A minibinder against a Mut7-C RNAse domain

The surface covered by this 69-residue minibinder was largely helical, with nonpolar patches set among many arginines and bordered by loops and strands. It belonged to a Mut7-C RNAse domain-containing protein from unclassified Candidatus Micrarchaeota. All complexes described here were modeled, and their binding outcomes were predicted rather than measured.

Target sequence: MKFVVDRMLGRLVRYLRILGYETDYLDFDDEQLIKRSRKSGAILLTRDGEMAQKAGNYCRVILLRKHEVREQLKELRSRVRLRKKPRESFCPVCGGGLETVPKKSIEREVFFRVFKRQKRFWKCKNCGKIYWRGTHLRALRARLRD

Starting binder sequence: DSLEEEIVKILMKIFKKHGIDATEEETEYILQRVSMFPPDEEELENEENVKDFVDLMLIVAYVYFSDEQ

Predicted structure:
């Protein structure tokens, strides 16, 4: 399952990529987005009712009416069957695939404190951004209140 | 290690408050998955960035562990 996302849904793109969905977020006009969705078999996501009506004859389109990302995802889940099994995330910045990399290969690409503490690293194959787990637990704990 | 355990317990309470009955193991999984994409420590000083990070965890918990169809 792949998505093509309207410019108005930029925050949703990040979450779809983290959840392991291939998600195109392109600076395209309506016609180009519709063509991209049709060619790739992707579901077009939009907040624009006029675009949704126009696109409906060419590709599968979902009009999302909610403003908050969490509500948008609930709305999406009611319309399509999202996976309940985790998959590898895509880069939330550019949508590229992530690969594990040797710690030595990224020594110069992260702060020394991060390099020293972390054992496992991932790198985006497209934009080169580096990721790791478990960062910021102390700061997070200080700000988590229920 | 104990810090992670504290965070997991708080997250389980937050999830339950939003109608998600995740186990400790499931909640650990969500934290580990999402901890690849946190804001940095400076960004966590910003309340909006903390809210976004908690929302990400709630979204992941909803998708994977909610019984809703």

Each design was made from, and compared with, the best binder so far, called the reference. Mutated positions always refer to the binder, and the residues they touched to the target.

The first design changed Q to V at position 32 and E to Q at position 68. Q32 had grazed target R133, and the backbone of E68 had hydrogen-bonded to target R77. The pair was predicted to be harmless, and the reference stayed. V32 rested against R133 and Q68 still bonded to R77, suggesting that neither original side chain was essential.

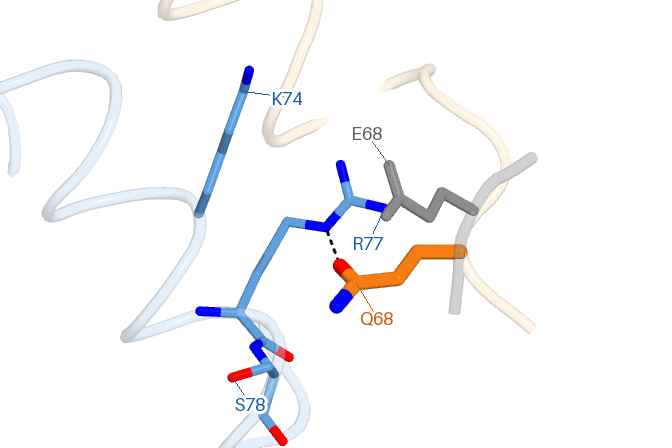
E to Q at position 68 near target K74, R77 and S78, with the old side chain gray, the new one orange and target residues blue. These views use one predicted model apiece and draw its polar contacts as dashes; a bond that most other predictions lack is treated as absent in the text.

Next came L to Y at position 3 and L to F at position 56. L3, in the first helix, had touched target L137, R138 and R141, while L56, in the fourth, had met Y15 and I18. Predicted binding was about the same, so neither was kept. Y3 reached only R141, and F56 retained its partners. Both sites apparently tolerated a ring.

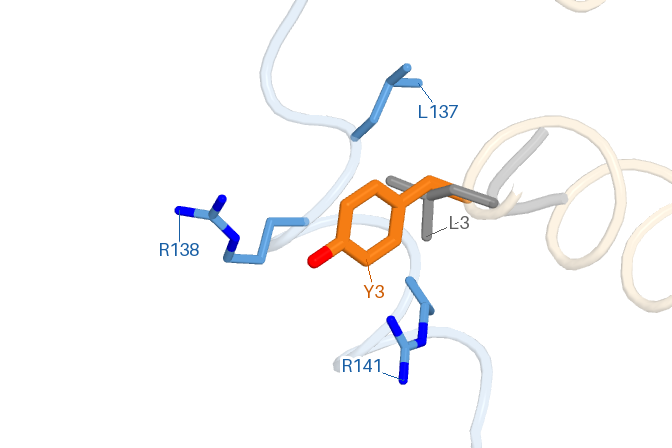
L to Y at position 3, with target L137, R138 and R141.

The third design combined K to F at position 13, F to H at position 37 and P to D at position 38. K13 had no steady partner. In the binder's central loop, F37 had nestled among target I18, S89, P92, L98 and Y131, its backbone bonded to R14, and P38 had touched H136. The design came out behind in the prediction and could not be placed reliably. Polar histidine may have suited that mostly nonpolar pocket poorly.

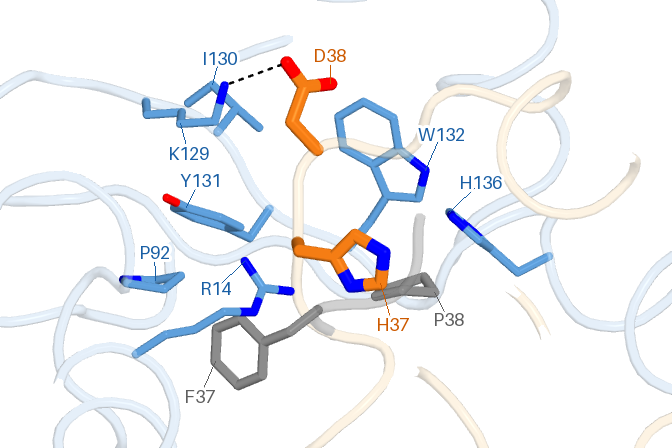
F to H at position 37 and P to D at position 38, near target R14, P92, Y131 and H136.

L to V at position 3, beside target L137, was paired with Y to H at position 29, which had leaned on target P86. The prediction was essentially level, leaving the reference in place. V3 preserved the leucine's contacts, while H29 hardly reached P86, so that contact probably mattered little.

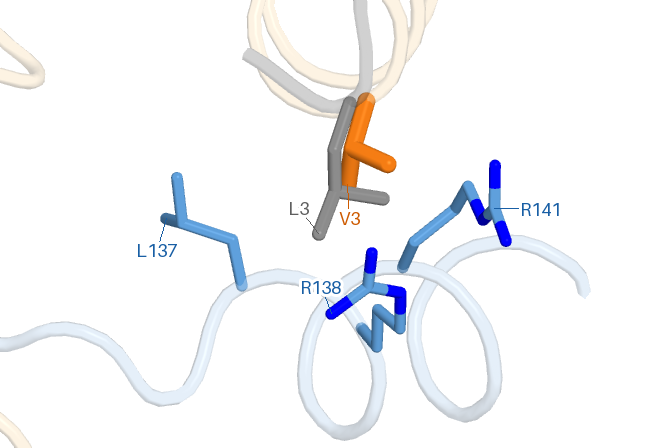
L to V at position 3, with target L137, R138 and R141.

Another design joined I to M at position 10, which had touched target R141 and L144, with F to H at position 37 in the pocket. Predicted binding was weaker, and the binder's placement was uncertain. The recurring histidine was the likelier cause, although it was never tested alone.

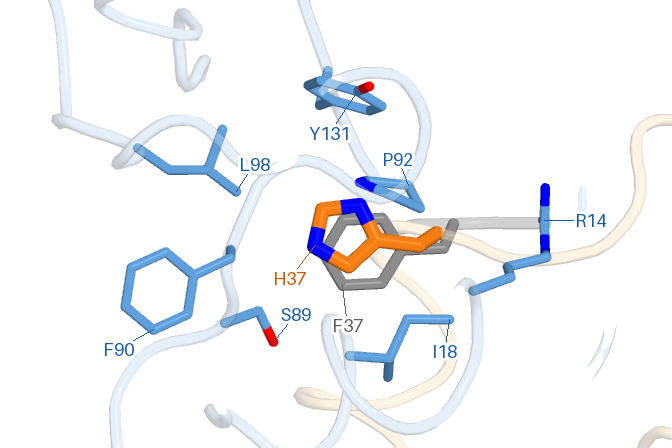
F to H at position 37, among target I18, S89, P92, L98 and Y131.

The sixth design made E to K at position 6, I to H at position 14 and F to L at position 37. E6 had formed a salt bridge with target R141, I14 had touched D146, and F37 had occupied the pocket. These mutations were predicted to destabilize the complex greatly, and no dependable arrangement emerged. Lysine facing R141 may have added repulsion to the loss of the ring.

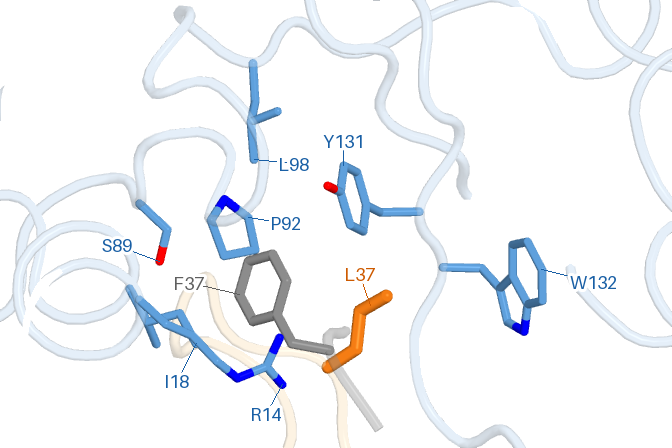
F to L at position 37, laid onto the reference's pose, among target I18, P92, L98 and Y131.

F to L at position 37, in the pocket, was then combined with E to P at position 68, whose backbone had bonded to target R77. The combination was predicted to be harmful and left the binding mode unresolved. Leucine, though nonpolar, perhaps could not replace a broad, flat ring.

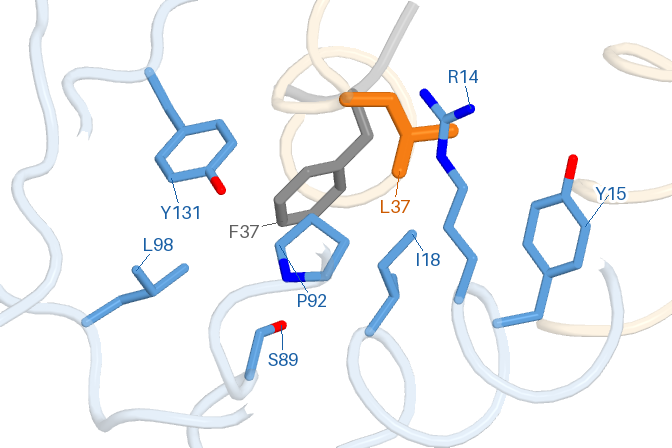
F to L at position 37, near target R14, Y15, I18 and Y131.

R to V at position 33 accompanied F to L at position 37 in the next design. R33 had bonded to the backbone of target R87, near the phenylalanine's pocket. This design fell behind in the prediction, again without a trustworthy placement. Every design lacking F37 had lost ground, whatever else changed, which pointed to that residue as an anchor.

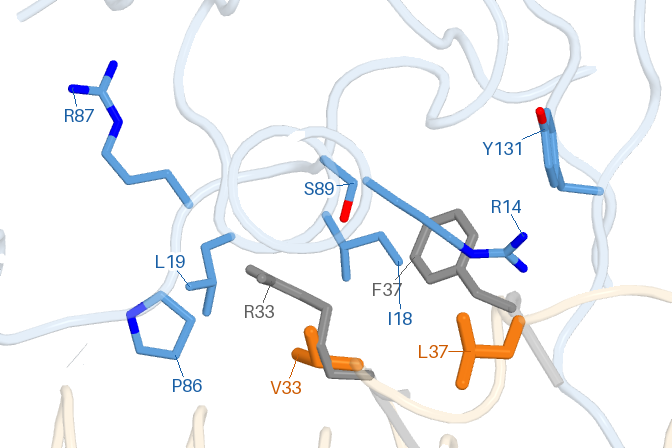
F to L at position 37 and R to V at position 33, near target I18, P86, R87 and Y131.

The ninth design introduced I to V at position 7, R to F at position 33 and E to D at position 68. I7 had lain against target L137, L140 and R141, while R33 and E68 had bonded to R87 and R77, respectively. The design came out ahead in the prediction and became the reference. V7 kept the same partners, F33 settled on target I18, and D68 only brushed R77 and K84. Trading a positive charge for nonpolar contact plausibly suited this basic surface, but the credit could not be divided.

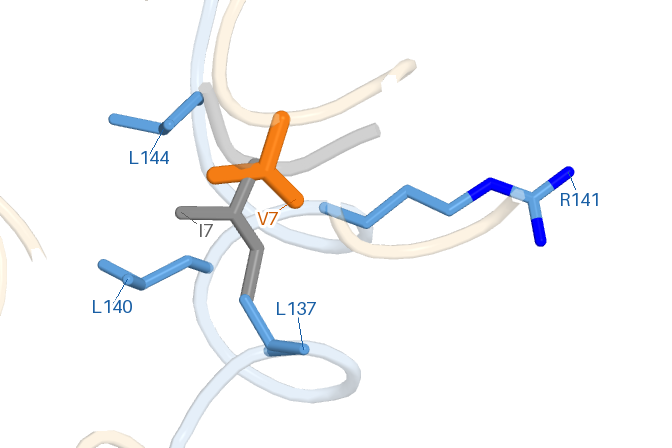
I to V at position 7, with target L137, L140, R141 and L144.

Onto this reference went F to T at position 33, Y to E at position 64 and S to W at position 66. F33 had covered target I18. Y64 had bonded to the backbone of L19 and lain along K84, K85 and P86, and the backbone of S66 had bonded to R77 and K84. Predicted binding was much weaker, with no clear docking position. Lost nonpolar contact or crowding by tryptophan could have been responsible.

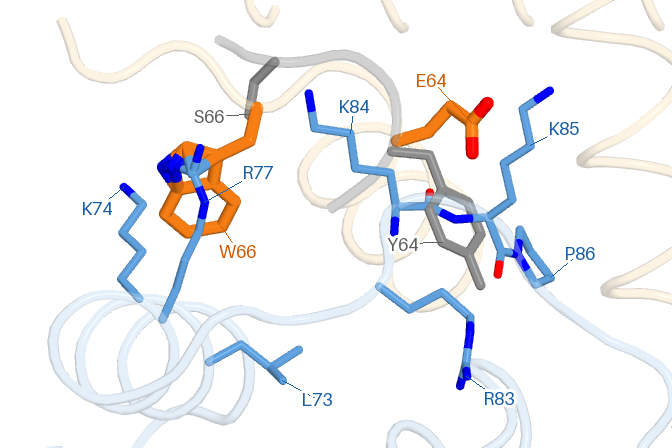
Y to E at position 64 and S to W at position 66, near target R77, K84, K85 and P86.

The next mutations were V to I at position 8, which had no regular partner, and I to F at position 59, which had touched target Y15, R70 and L73. Together they were predicted to be harmful and were dropped. I8 stayed clear of the target, F59 met L19 and L73, and binder Y64 and S66 lost their bonds to L19 and K84. The ring may have displaced the helix end in this setting.

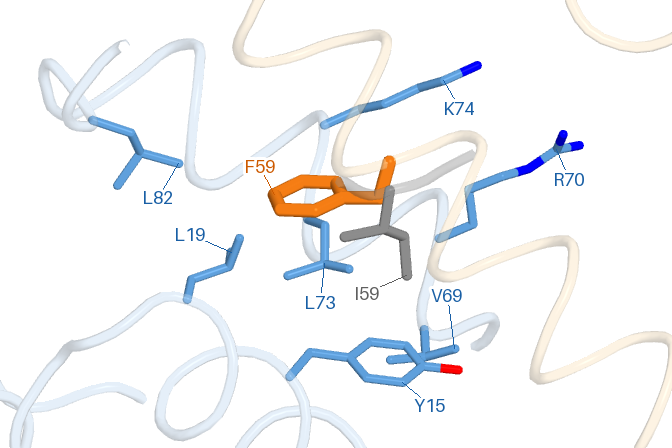
I to F at position 59, near target Y15, L19, R70 and L73.

The twelfth design changed Y to L at position 62 and Y to L at position 64. Y62 had touched target K74 and bonded to R77, and Y64 had stretched from L19 to P86. The pair was predicted to stabilize the complex substantially and was carried forward. L62 kept K74 and a backbone bond to R77, L64 kept K84 and P86, and binder S35 and P38 gained hydrogen bonds around target R133 and H136. Smaller, helix-favoring leucines perhaps let the whole binder seat better.

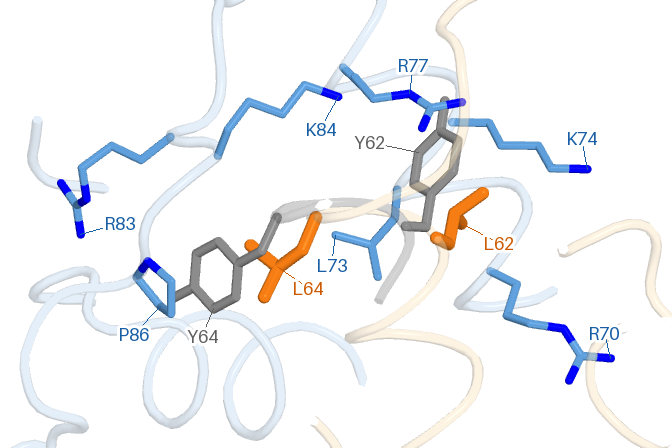
Y to L at positions 62 and 64, near target K74, R77, K84 and P86.

L to R at position 3, E to D at position 41 and E to G at position 45 followed. L3 had touched target L137 and R141, E41 had paired with R117 and touched H136, and E45 had engaged R143. The design came out far behind in the prediction. R3 scarcely met its neighbors, D41 had no steady partner, and G45 kept only a backbone bond. Adding positive charge while removing acidic reach probably suited the arginines badly.

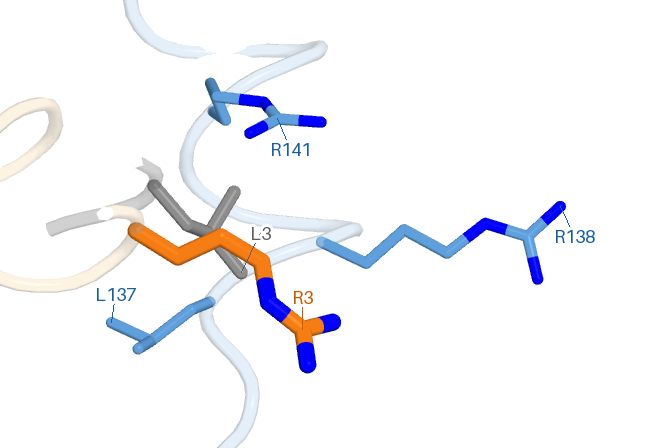
L to R at position 3, with target L137, R138 and R141.

Then came L to K at position 3, against target L137 and R141, and V to P at position 54, which had skimmed L144. The mutations were predicted to be very harmful, and the model found no convincing fit. Lysine may have been repelled, and proline could have broken the fourth helix.

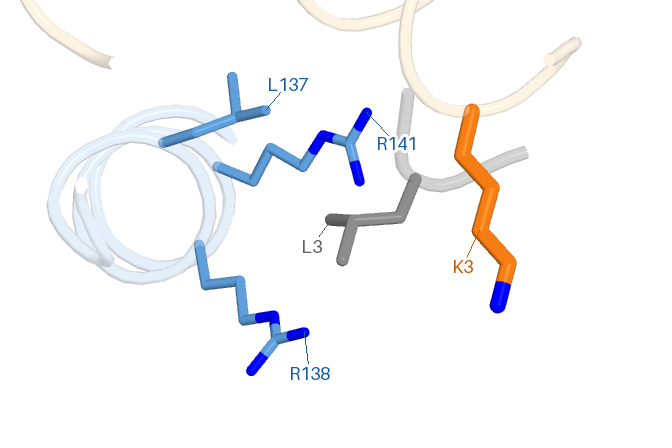
L to K at position 3, with target L137, R138 and R141.

A further design carried L to N at position 3, E to M at position 41 and L to N at position 62. The old residues had touched target L137 and R141, R117 and H136, and K74 and R77, respectively. Predicted binding was far weaker. N3 made only glancing contact, M41 kept H136 without the salt bridge, and N62 offered just a hydrogen bond to R77. Losing both nonpolar packing and a charge pair likely explained the decline.

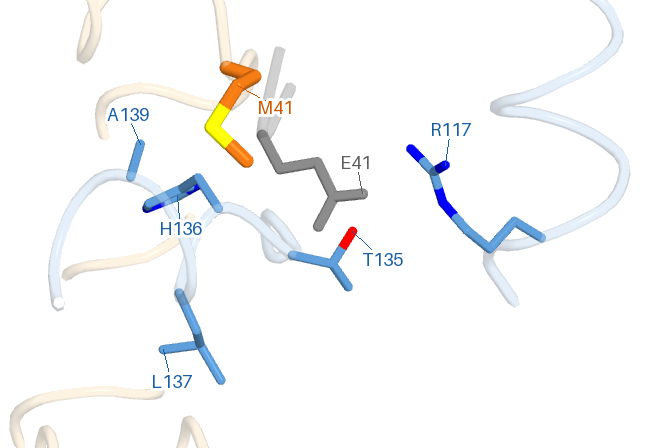
E to M at position 41, near target R117 and H136.

Q to E at position 32, whose backbone had bonded to target R133, was combined with I to F at position 59, between Y15, R70 and L73. This pair was predicted to be helpful and was kept. E32 retained the backbone bond, F59 reached target L12, Y15, L19, V69 and L73, and binder D52 and D55 gained salt bridges to R11. The leucines at 62 and 64 may have let the ring fit where it earlier had not, though its companion mutation also differed.

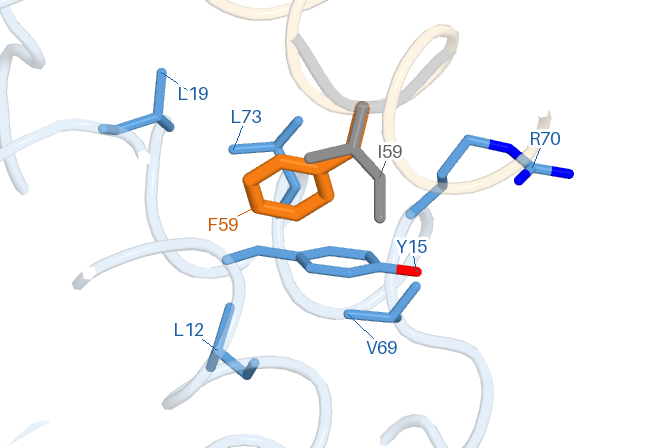
I to F at position 59, among target L12, Y15, L19, V69, R70 and L73.

That design was the best overall, far ahead of the start in the prediction and with a confidently modeled interface. It carried V7, E32, F33, F59, L62, L64 and D68.

Final binder sequence: DSLEEEVVKILMKIFKKHGIDATEEETEYILEFVSMFPPDEEELENEENVKDFVDLMLFVALVLFSDDQ

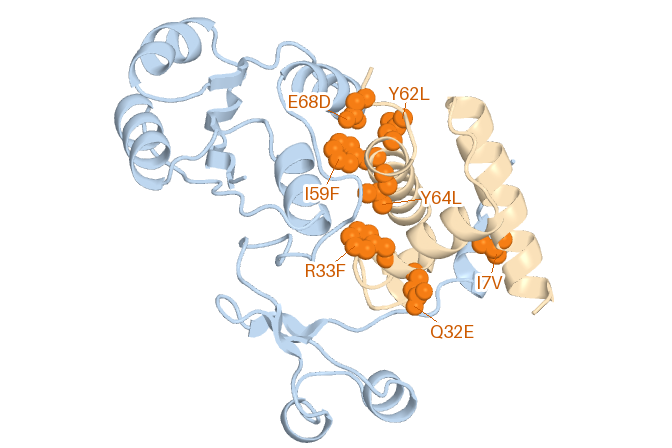
The final complex, with the target pale blue, the binder pale orange and side chains that differ from the start as orange spheres.

The predictions favored a binder that filled this target's nonpolar patches and met its arginines with acids. The preferred anchors were binder F37 in the pocket by target P92 and Y131, F33 on I18, and F59 between Y15 and L73, the last in the company of E32 and leucines at 62 and 64. Nonpolar side chains at 3 and 7 suited target L137, while acids at 6, 52 and 55 paired with R141, R11 and R70. Judging from mutations made only in combination, the predictions argued against replacing F37, placing R, K or N at 3, altering the glutamate at 41, or putting proline within the fourth helix.